# Side-chain substitutions in a nanobody designed against FliT

The target is a protein from Rhodospirillales annotated as the flagellar protein FliT, and the sequence used may represent one domain of it. The site is a helical surface with a run of hydrophobic side chains bordered by polar and acidic ones. The binder is a 120-residue nanobody, numbered sequentially along its chain rather than by an antibody scheme.

Target sequence: MTNLAQVTESARDLRHKIRRGIEAAEKGDVIDLLPVQAEVDSLCAALAALPKDESDAVQSDVIGLVEELSTLSDKLNQGLVIIRNELKDLSERQRAVSAYGKAP

Starting nanobody: QVQLQESGGGLVQAGGSLRLSCAASGSFFWLSKMGWYRQAPGKQRELLASISPSGRTKYADSVKDRFTISRDNAKNTVYLQINSLKPEDTAVYYCNSESLAGGFTFRDYWGQGTQVTVSS

Co-folded model of the target and the binder:
Amino acid sequence: MTNLAQVTESARDLRHKIRRGIEAAEKGDVIDLLPVQAEVDSLCAALAALPKDESDAVQSDVIGLVEELSTLSDKLNQGLVIIRNELKDLSERQRAVSAYGKAP
Amino acid sequence: QVQLQESGGGLVQAGGSLRLSCAASGSFFWLSKMGWYRQAPGKQRELLASISPSGRTKYADSVKDRFTISRDNAKNTVYLQINSLKPEDTAVYYCNSESLAGGFTFRDYWGQGTQVTVSS
Repeated sequence: MTNLAQVTESARDLRHKIRRGIEAAEKGDVIDLLPVQAEVDSLCAALAALPKDESDAVQSDVIGLVEELSTLSDKLNQGLVIIRNELKDLSERQRAVSAYGKAP
Repeated sequence: QVQLQESGGGLVQAGGSLRLSCAASGSFFWLSKMGWYRQAPGKQRELLASISPSGRTKYADSVKDRFTISRDNAKNTVYLQINSLKPEDTAVYYCNSESLAGGFTFRDYWGQGTQVTVSS
């Protein structure tokens, strides 16, 4: 990734994938985010290698990408909180069943 | 990697104003969500204002009409204008950066704080 046009196209393509990820997270669908994570890392490295004037020219696309990444991160974290609460509830029910039964 | 340094605090009389500044180091300041917090002795740190990379602001209800957050990406600096100060505003004011650290991971970075003291 060595030029402005390629960075711009990559950022826009990645934004499309992230929006699909947000939609999937909202529906509770399972998606594989490992490829998206690697693409984000590659884009950040390519952006850091651009001259300042070219980096400035792509700013609005990259700002949009990062704000959408923040949204996806929030959606995924909300899912983790729900799962943690469900696991906590199951653990509490298991302890209650064991105490009530008092099986030697 | 982000380092933050606040300035502009001090002693001011009730009804007065201060402008707090936070200088950020790092190559991607323009991608960070910036925020101002304060912590009075014995109290929890509270969010006062935030500003997104695109410039969208949010304020705590307690300060909405008196405080204004802004950013200058050319200077890697975020500001908090604090007006109509009350003794209750006495606290250490902290700058915060929420920056992308990799993949979907965001990290919080904090300055050391600047003291604001409002006298009656």

Nothing here is measured in a laboratory: every structure and every outcome is a computed prediction.

Initially, the binder's CDR1 loop sets F28, W30 and L31 against a hydrophobic patch spanning target L47 to V66. In CDR2, P53 and S54 meet target I63 and E67. In CDR3, L100, F104 and F106 gather around target L69, while G103 hydrogen-bonds to target D41. Substitutions are always in the binder, and each variant is built from and compared with the best design so far, called the parent.

## F28V and W30G

The expectation is that F28V and W30G together greatly weaken binding. In the parent, F28 rests on target L47 and A48, and W30 covers target L47, Q59, V62 and I63. The variant has no reliable placement, plausibly because valine and glycine cannot replace the hydrophobic surface of two aromatic rings.

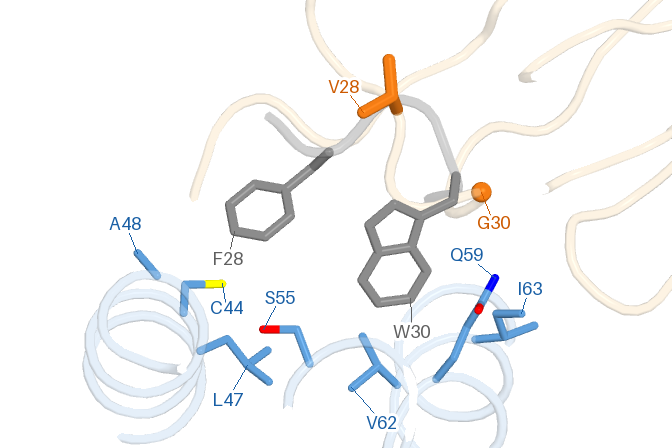
W30G and F28V near target L47, A48, Q59, V62 and I63, with old side chains in gray, new ones in orange and target residues in blue. In every panel, a dashed line is a polar contact in that particular model; the description keeps to bonds found in a majority of the models.

## L31R and F106Y

In the prediction, L31R and F106Y render the binder much less adherent. Binder L31 lies on target V62, I63 and V66, and F106 on target V66, L69, S70 and S73. A charge and a hydroxyl may be costly to bury there, but no dependable complex emerges to show which matters.

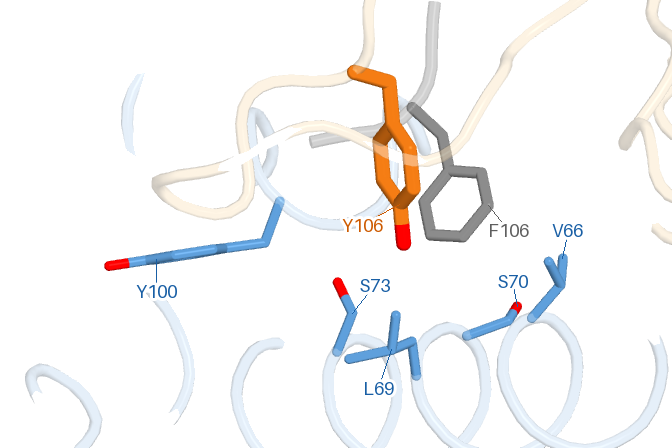
F106Y beside target V66, L69, S70 and S73.

## S52N and S54R

With S52N and S54R, the binder is predicted to be comparable to the parent. Binder R54 exchanges the serine's hydrogen bonds to target E67 for a salt bridge and leans on target I63. Position 52 loses its marginal touch on E67, and the contacts of binder W30 with target L47 and binder P53 with target E67 lapse. Gains and losses may cancel, and the parent is retained.

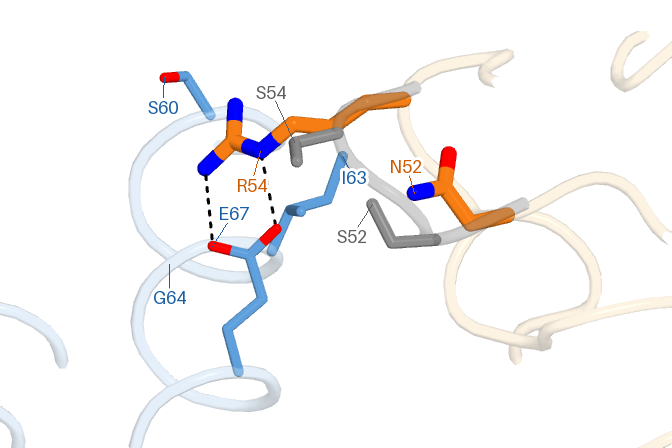
S54R and S52N near target I63 and E67.

## G103Y and F104H

The G103Y and F104H changes seem to hurt predicted binding severely. The parent's G103 backbone bonds to target D41, while F104 nestles among target L33, V36, L69 and L72 and makes a backbone bond to S73. No convincing pose remains. Histidine may be too polar for that hollow, and tyrosine may restrict the loop.

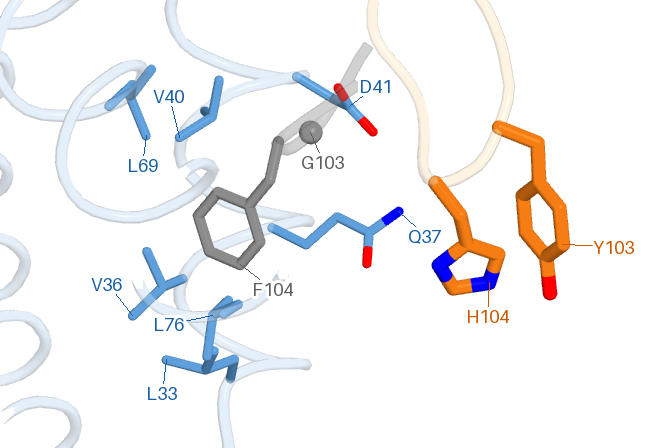
F104H and G103Y, laid onto the parent's pose, near target L33, V36, D41 and L69.

## E98R and F104L

E98R and F104L are expected to strengthen binding. Binder E98 has no lasting contact, whereas R98 forms a salt bridge with target D74 and a hydrogen bond to target S70. Binder L104 keeps target L33, L69 and the backbone bond to S73, giving up V36 and L72 but reaching Q37. Charge complementarity is an attractive explanation, although neither substitution is tested alone. This variant becomes the parent.

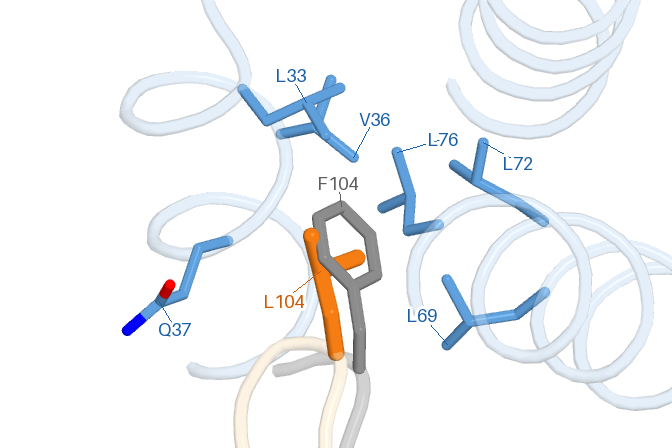
F104L among target L33, V36, Q37, L69 and L72.

## W30Y and R56S

As modelled, W30Y and R56S make the binder hold the target more tightly. Binder Y30 keeps the tryptophan's contacts with target Q59 and I63 but not V62, and position 56 in CDR2 makes no persistent contact as either residue. The contacts do not explain the gain. Both substitutions are carried forward.

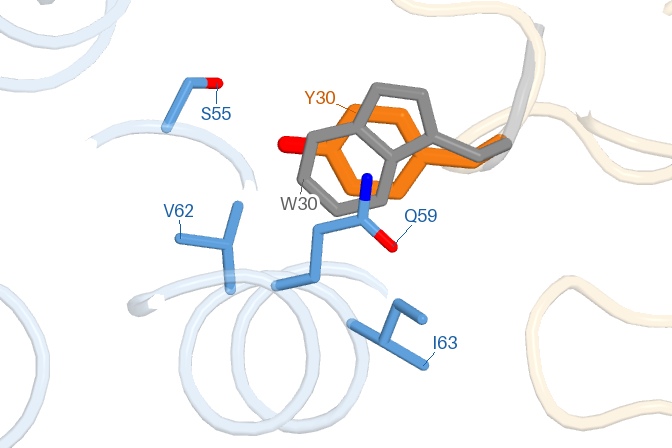
W30Y beside target Q59, V62 and I63.

## L31I, S52R and R98W

Carrying L31I, S52R and R98W, the binder is a far weaker predicted candidate than the parent. Tryptophan cannot preserve the salt bridge from binder R98 to target D74, and arginine replaces an S52 that now hydrogen-bonds to target E67. Isoleucine also reshapes the side chain facing target V62, I63 and V66. Any of these could contribute, and the variant has no trustworthy pose.

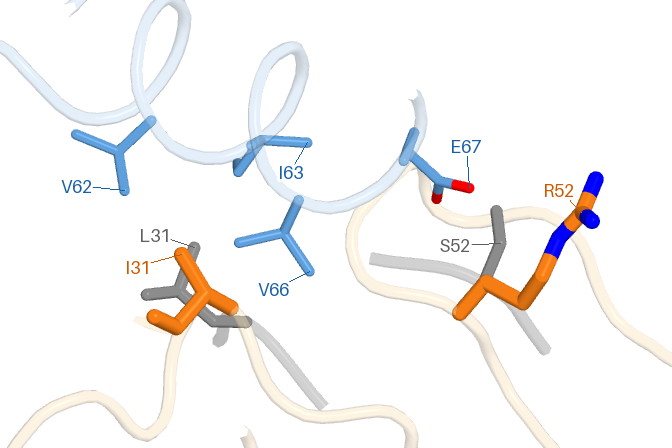
L31I and S52R near target V62, I63, V66 and E67.

## Y30E and G103Q

Y30E and G103Q appear to do great harm to predicted binding, leaving the binder's position unresolved. Glutamate puts a charge where the ring of Y30 lies on target Q59 and I63. Glutamine may deny the loop the flexibility with which G103 presents its backbone to target D41.

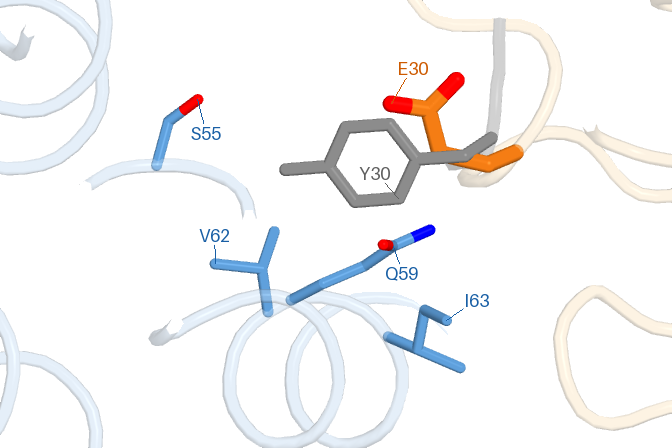
Y30E beside target Q59, V62 and I63.

## S52G and L104F

The prediction is that S52G and L104F weaken binding. Glycine lacks the hydroxyl that bonds to target E67 and only grazes that residue. The restored binder F104 touches target L33, Q37 and L76, but loses L69 and the backbone bond to S73. Two lost hydrogen bonds could account for the decline.

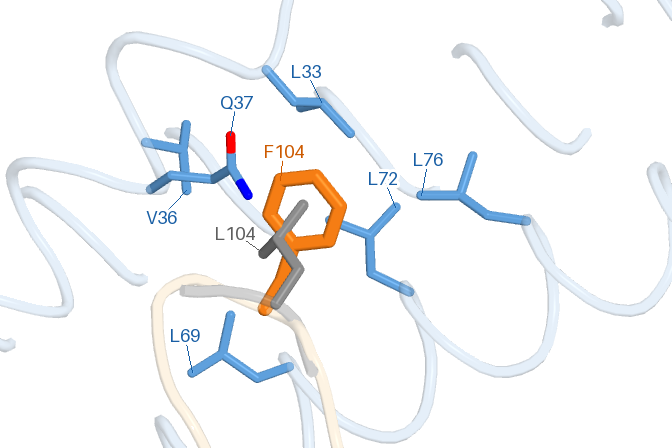
L104F among target L33, Q37, L69 and L76.

## F28M and Y30T

F28M and Y30T leave the modelled binder less adherent. Binder M28 does not maintain the contact with target L47 and A48, and T30 only brushes target Q59 and I63. This edge of the site seems to need broad rings, which a flexible chain and a short one replace poorly.

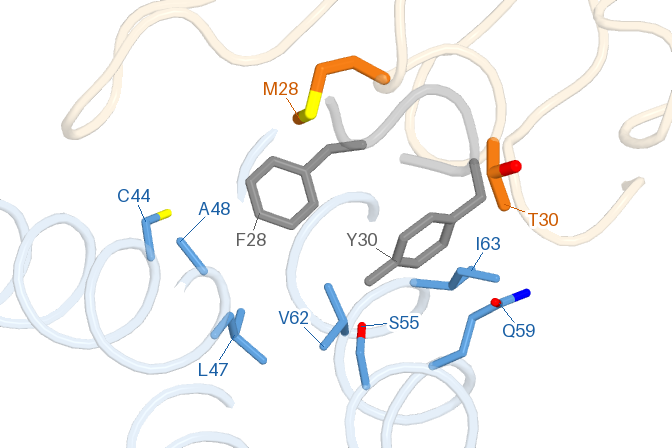
Y30T and F28M near target L47, A48, Q59 and I63.

## S52K and S54F

With S52K and S54F, predicted binding falls far below the parent's, and no credible complex forms. Both binder serines hydrogen-bond to target E67 in the parent. Lysine offers a complementary charge but may be too long here, and phenylalanine's ring cannot replace a hydroxyl.

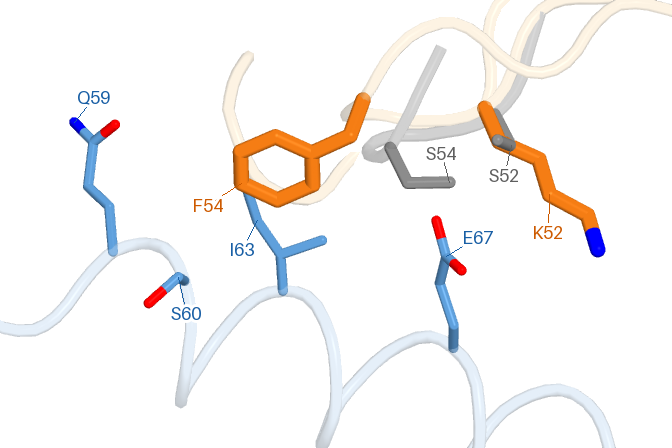
S54F and S52K, laid onto the parent's pose, near target I63 and E67.

## F28Y and Y30F

The F28Y and Y30F changes seem to hurt predicted binding. Binder Y28 still covers target L47 and A48 and adds a hydrogen bond to the A48 backbone, while F30 still meets target Q59 and I63. The contacts offer no reason for the loss, but keeping both positions aromatic is evidently not sufficient.

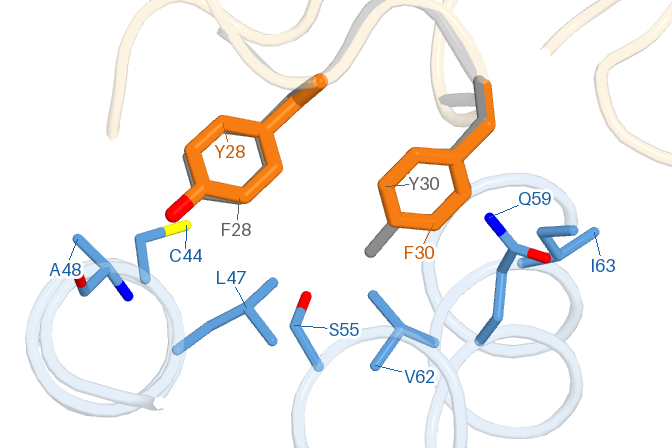
Y30F and F28Y near target L47, A48, Q59 and I63.

## L31W, S52H and G103Y

L31W, S52H and G103Y are expected to weaken binding. The binder shifts, with W31 moving from target I63 and V66 to L47, V58 and Q59 while keeping V62. Binder H52 touches target E67 without the serine's hydrogen bond. Binder Y103 leaves target D41 for V66, L69, S70 and S73, bonding to the last through its backbone.

Elsewhere, binder L100 gains target C44 and L65, and A101 bonds to target Q37. However, binder F28 loses target L47, and Y30 and P53 both lose target I63. The added bulk apparently costs more than the new contacts return.

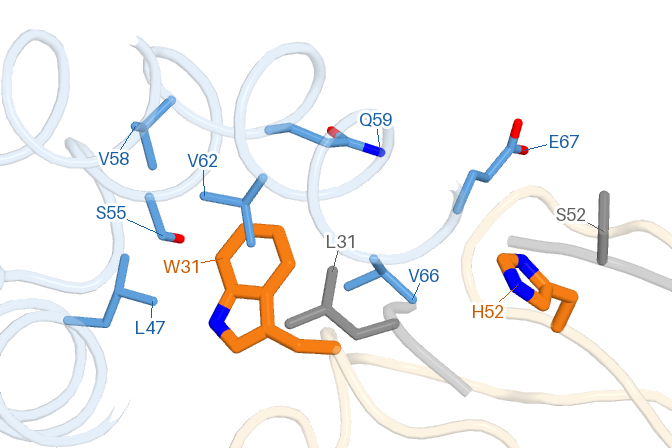
L31W and S52H near target L47, V58, Q59, V62 and E67.

## Y30R, L31R and S54R

In the calculation, Y30R, L31R and S54R render the binder far less adherent, with no reliable placement. S54R is tolerated earlier alongside S52N, so suspicion falls more on the two CDR1 arginines, which bring charges to the hydrophobic patch at target V62, I63 and V66.

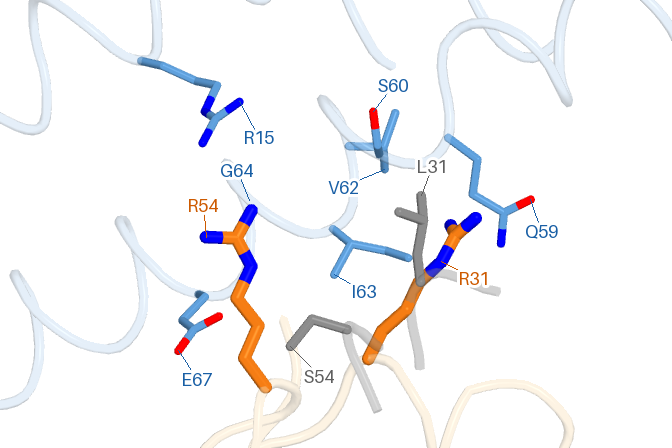
L31R and S54R near target V62, I63 and E67.

## Y30H and F106Y

The binder with Y30H and F106Y is predicted to be much weaker than the parent and has no well-defined pose. Histidine offers target Q59 and I63 a smaller, more polar ring. Both variants containing F106Y fare badly, suggesting that a hydroxyl is unwelcome near target V66 and L69, though each also alters CDR1.

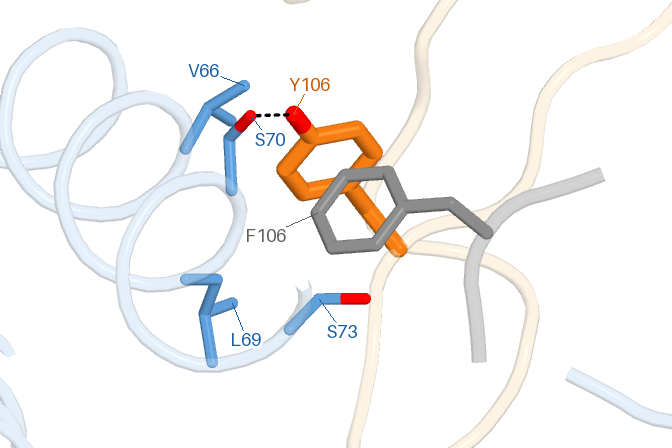
F106Y beside target V66, L69, S70 and S73.

## G102Y, L104T and T105L

G102Y, L104T and T105L seem to help predicted binding. Binder Y102 lies against target D41, which the glycine scarcely reaches. Position 104 gives up its hydrophobic contacts and its bond to target S73, and the backbones of T104 and G103 now bond to target Q37. Position 105, previously without a stable contact, places leucine on target Q37, V40 and L69, while binder L100 moves from target L69 to C44 and V66.

The loop appears to rearrange as a unit, handing the hydrophobic role from position 104 to 105. All three substitutions enter the parent.

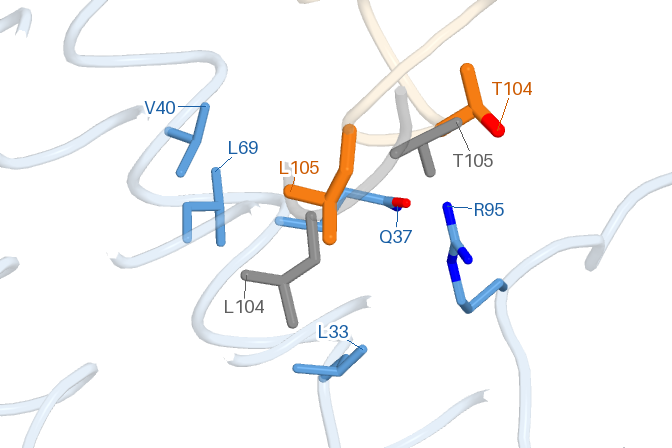
L104T and T105L near target L33, Q37, V40 and L69, with the old binder laid onto the new pose.

## A101K and L105W

The expectation is that A101K and L105W weaken binding. Binder K101 forms no salt bridge with target D41 and loses the alanine's faint contact. Binder W105 spreads over target L33, V36, L69, L72, S73 and L76 but leaves Q37 and V40. Binder T104 loses its bond to target Q37, and L100 loses target V66, suggesting that the larger ring disturbs the loop. The parent is retained.

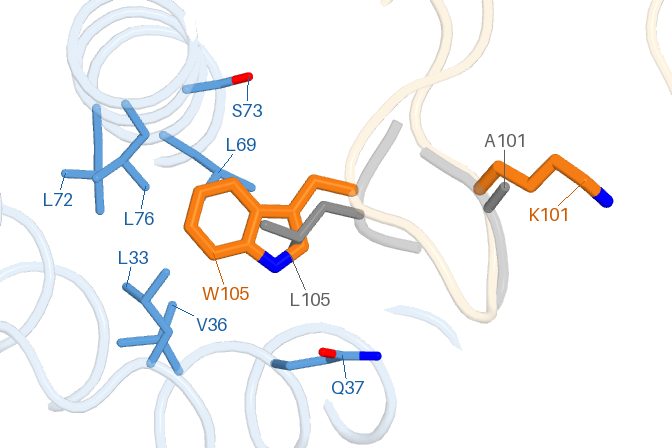
L105W and A101K near target L33, V36, Q37, L69 and L72.

## The resulting design

The best design carries W30Y, R56S, E98R, G102Y, F104T and T105L relative to the start. It is predicted to bind far better than the starting nanobody, with a confidently modelled interface.

Final nanobody: QVQLQESGGGLVQAGGSLRLSCAASGSFFYLSKMGWYRQAPGKQRELLASISPSGSTKYADSVKDRFTISRDNAKNTVYLQINSLKPEDTAVYYCNSRSLAYGTLFRDYWGQGTQVTVSS

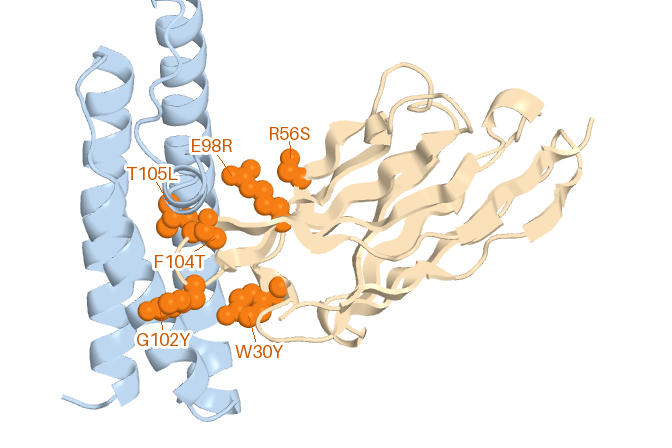
The final complex, with the target in pale blue, the binder in pale orange and side chains that differ from the start as orange spheres.

## What the predictions favor

Because substitutions always arrive in groups, the preferences at individual positions are inferences. In CDR1, the predictions favor phenylalanine at 28 for target L47 and A48, tyrosine at 30 for target Q59 and I63, and leucine at 31 for target V62, I63 and V66. In CDR2, they favor serines at 52 and 54 bonding to target E67, with P53 on target I63, although asparagine and arginine together can replace the serines.

In CDR3, they favor arginine at 98 for target D74 and S70, and hydrophobic L100, L105 and F106 across target V40, C44, V66 and L69. Between these, binder Y102 covers target D41, while the backbone of G103 and T104 supplies hydrogen bonds around target Q37 and D41.

The predictions disfavor charged or much smaller residues on the CDR1 patch, long basic side chains at 52, replacement of G103, and tyrosine at 106. They also caution against bulk at 31 or 105, where tryptophan touches more of the target but accompanies the loss of neighboring contacts.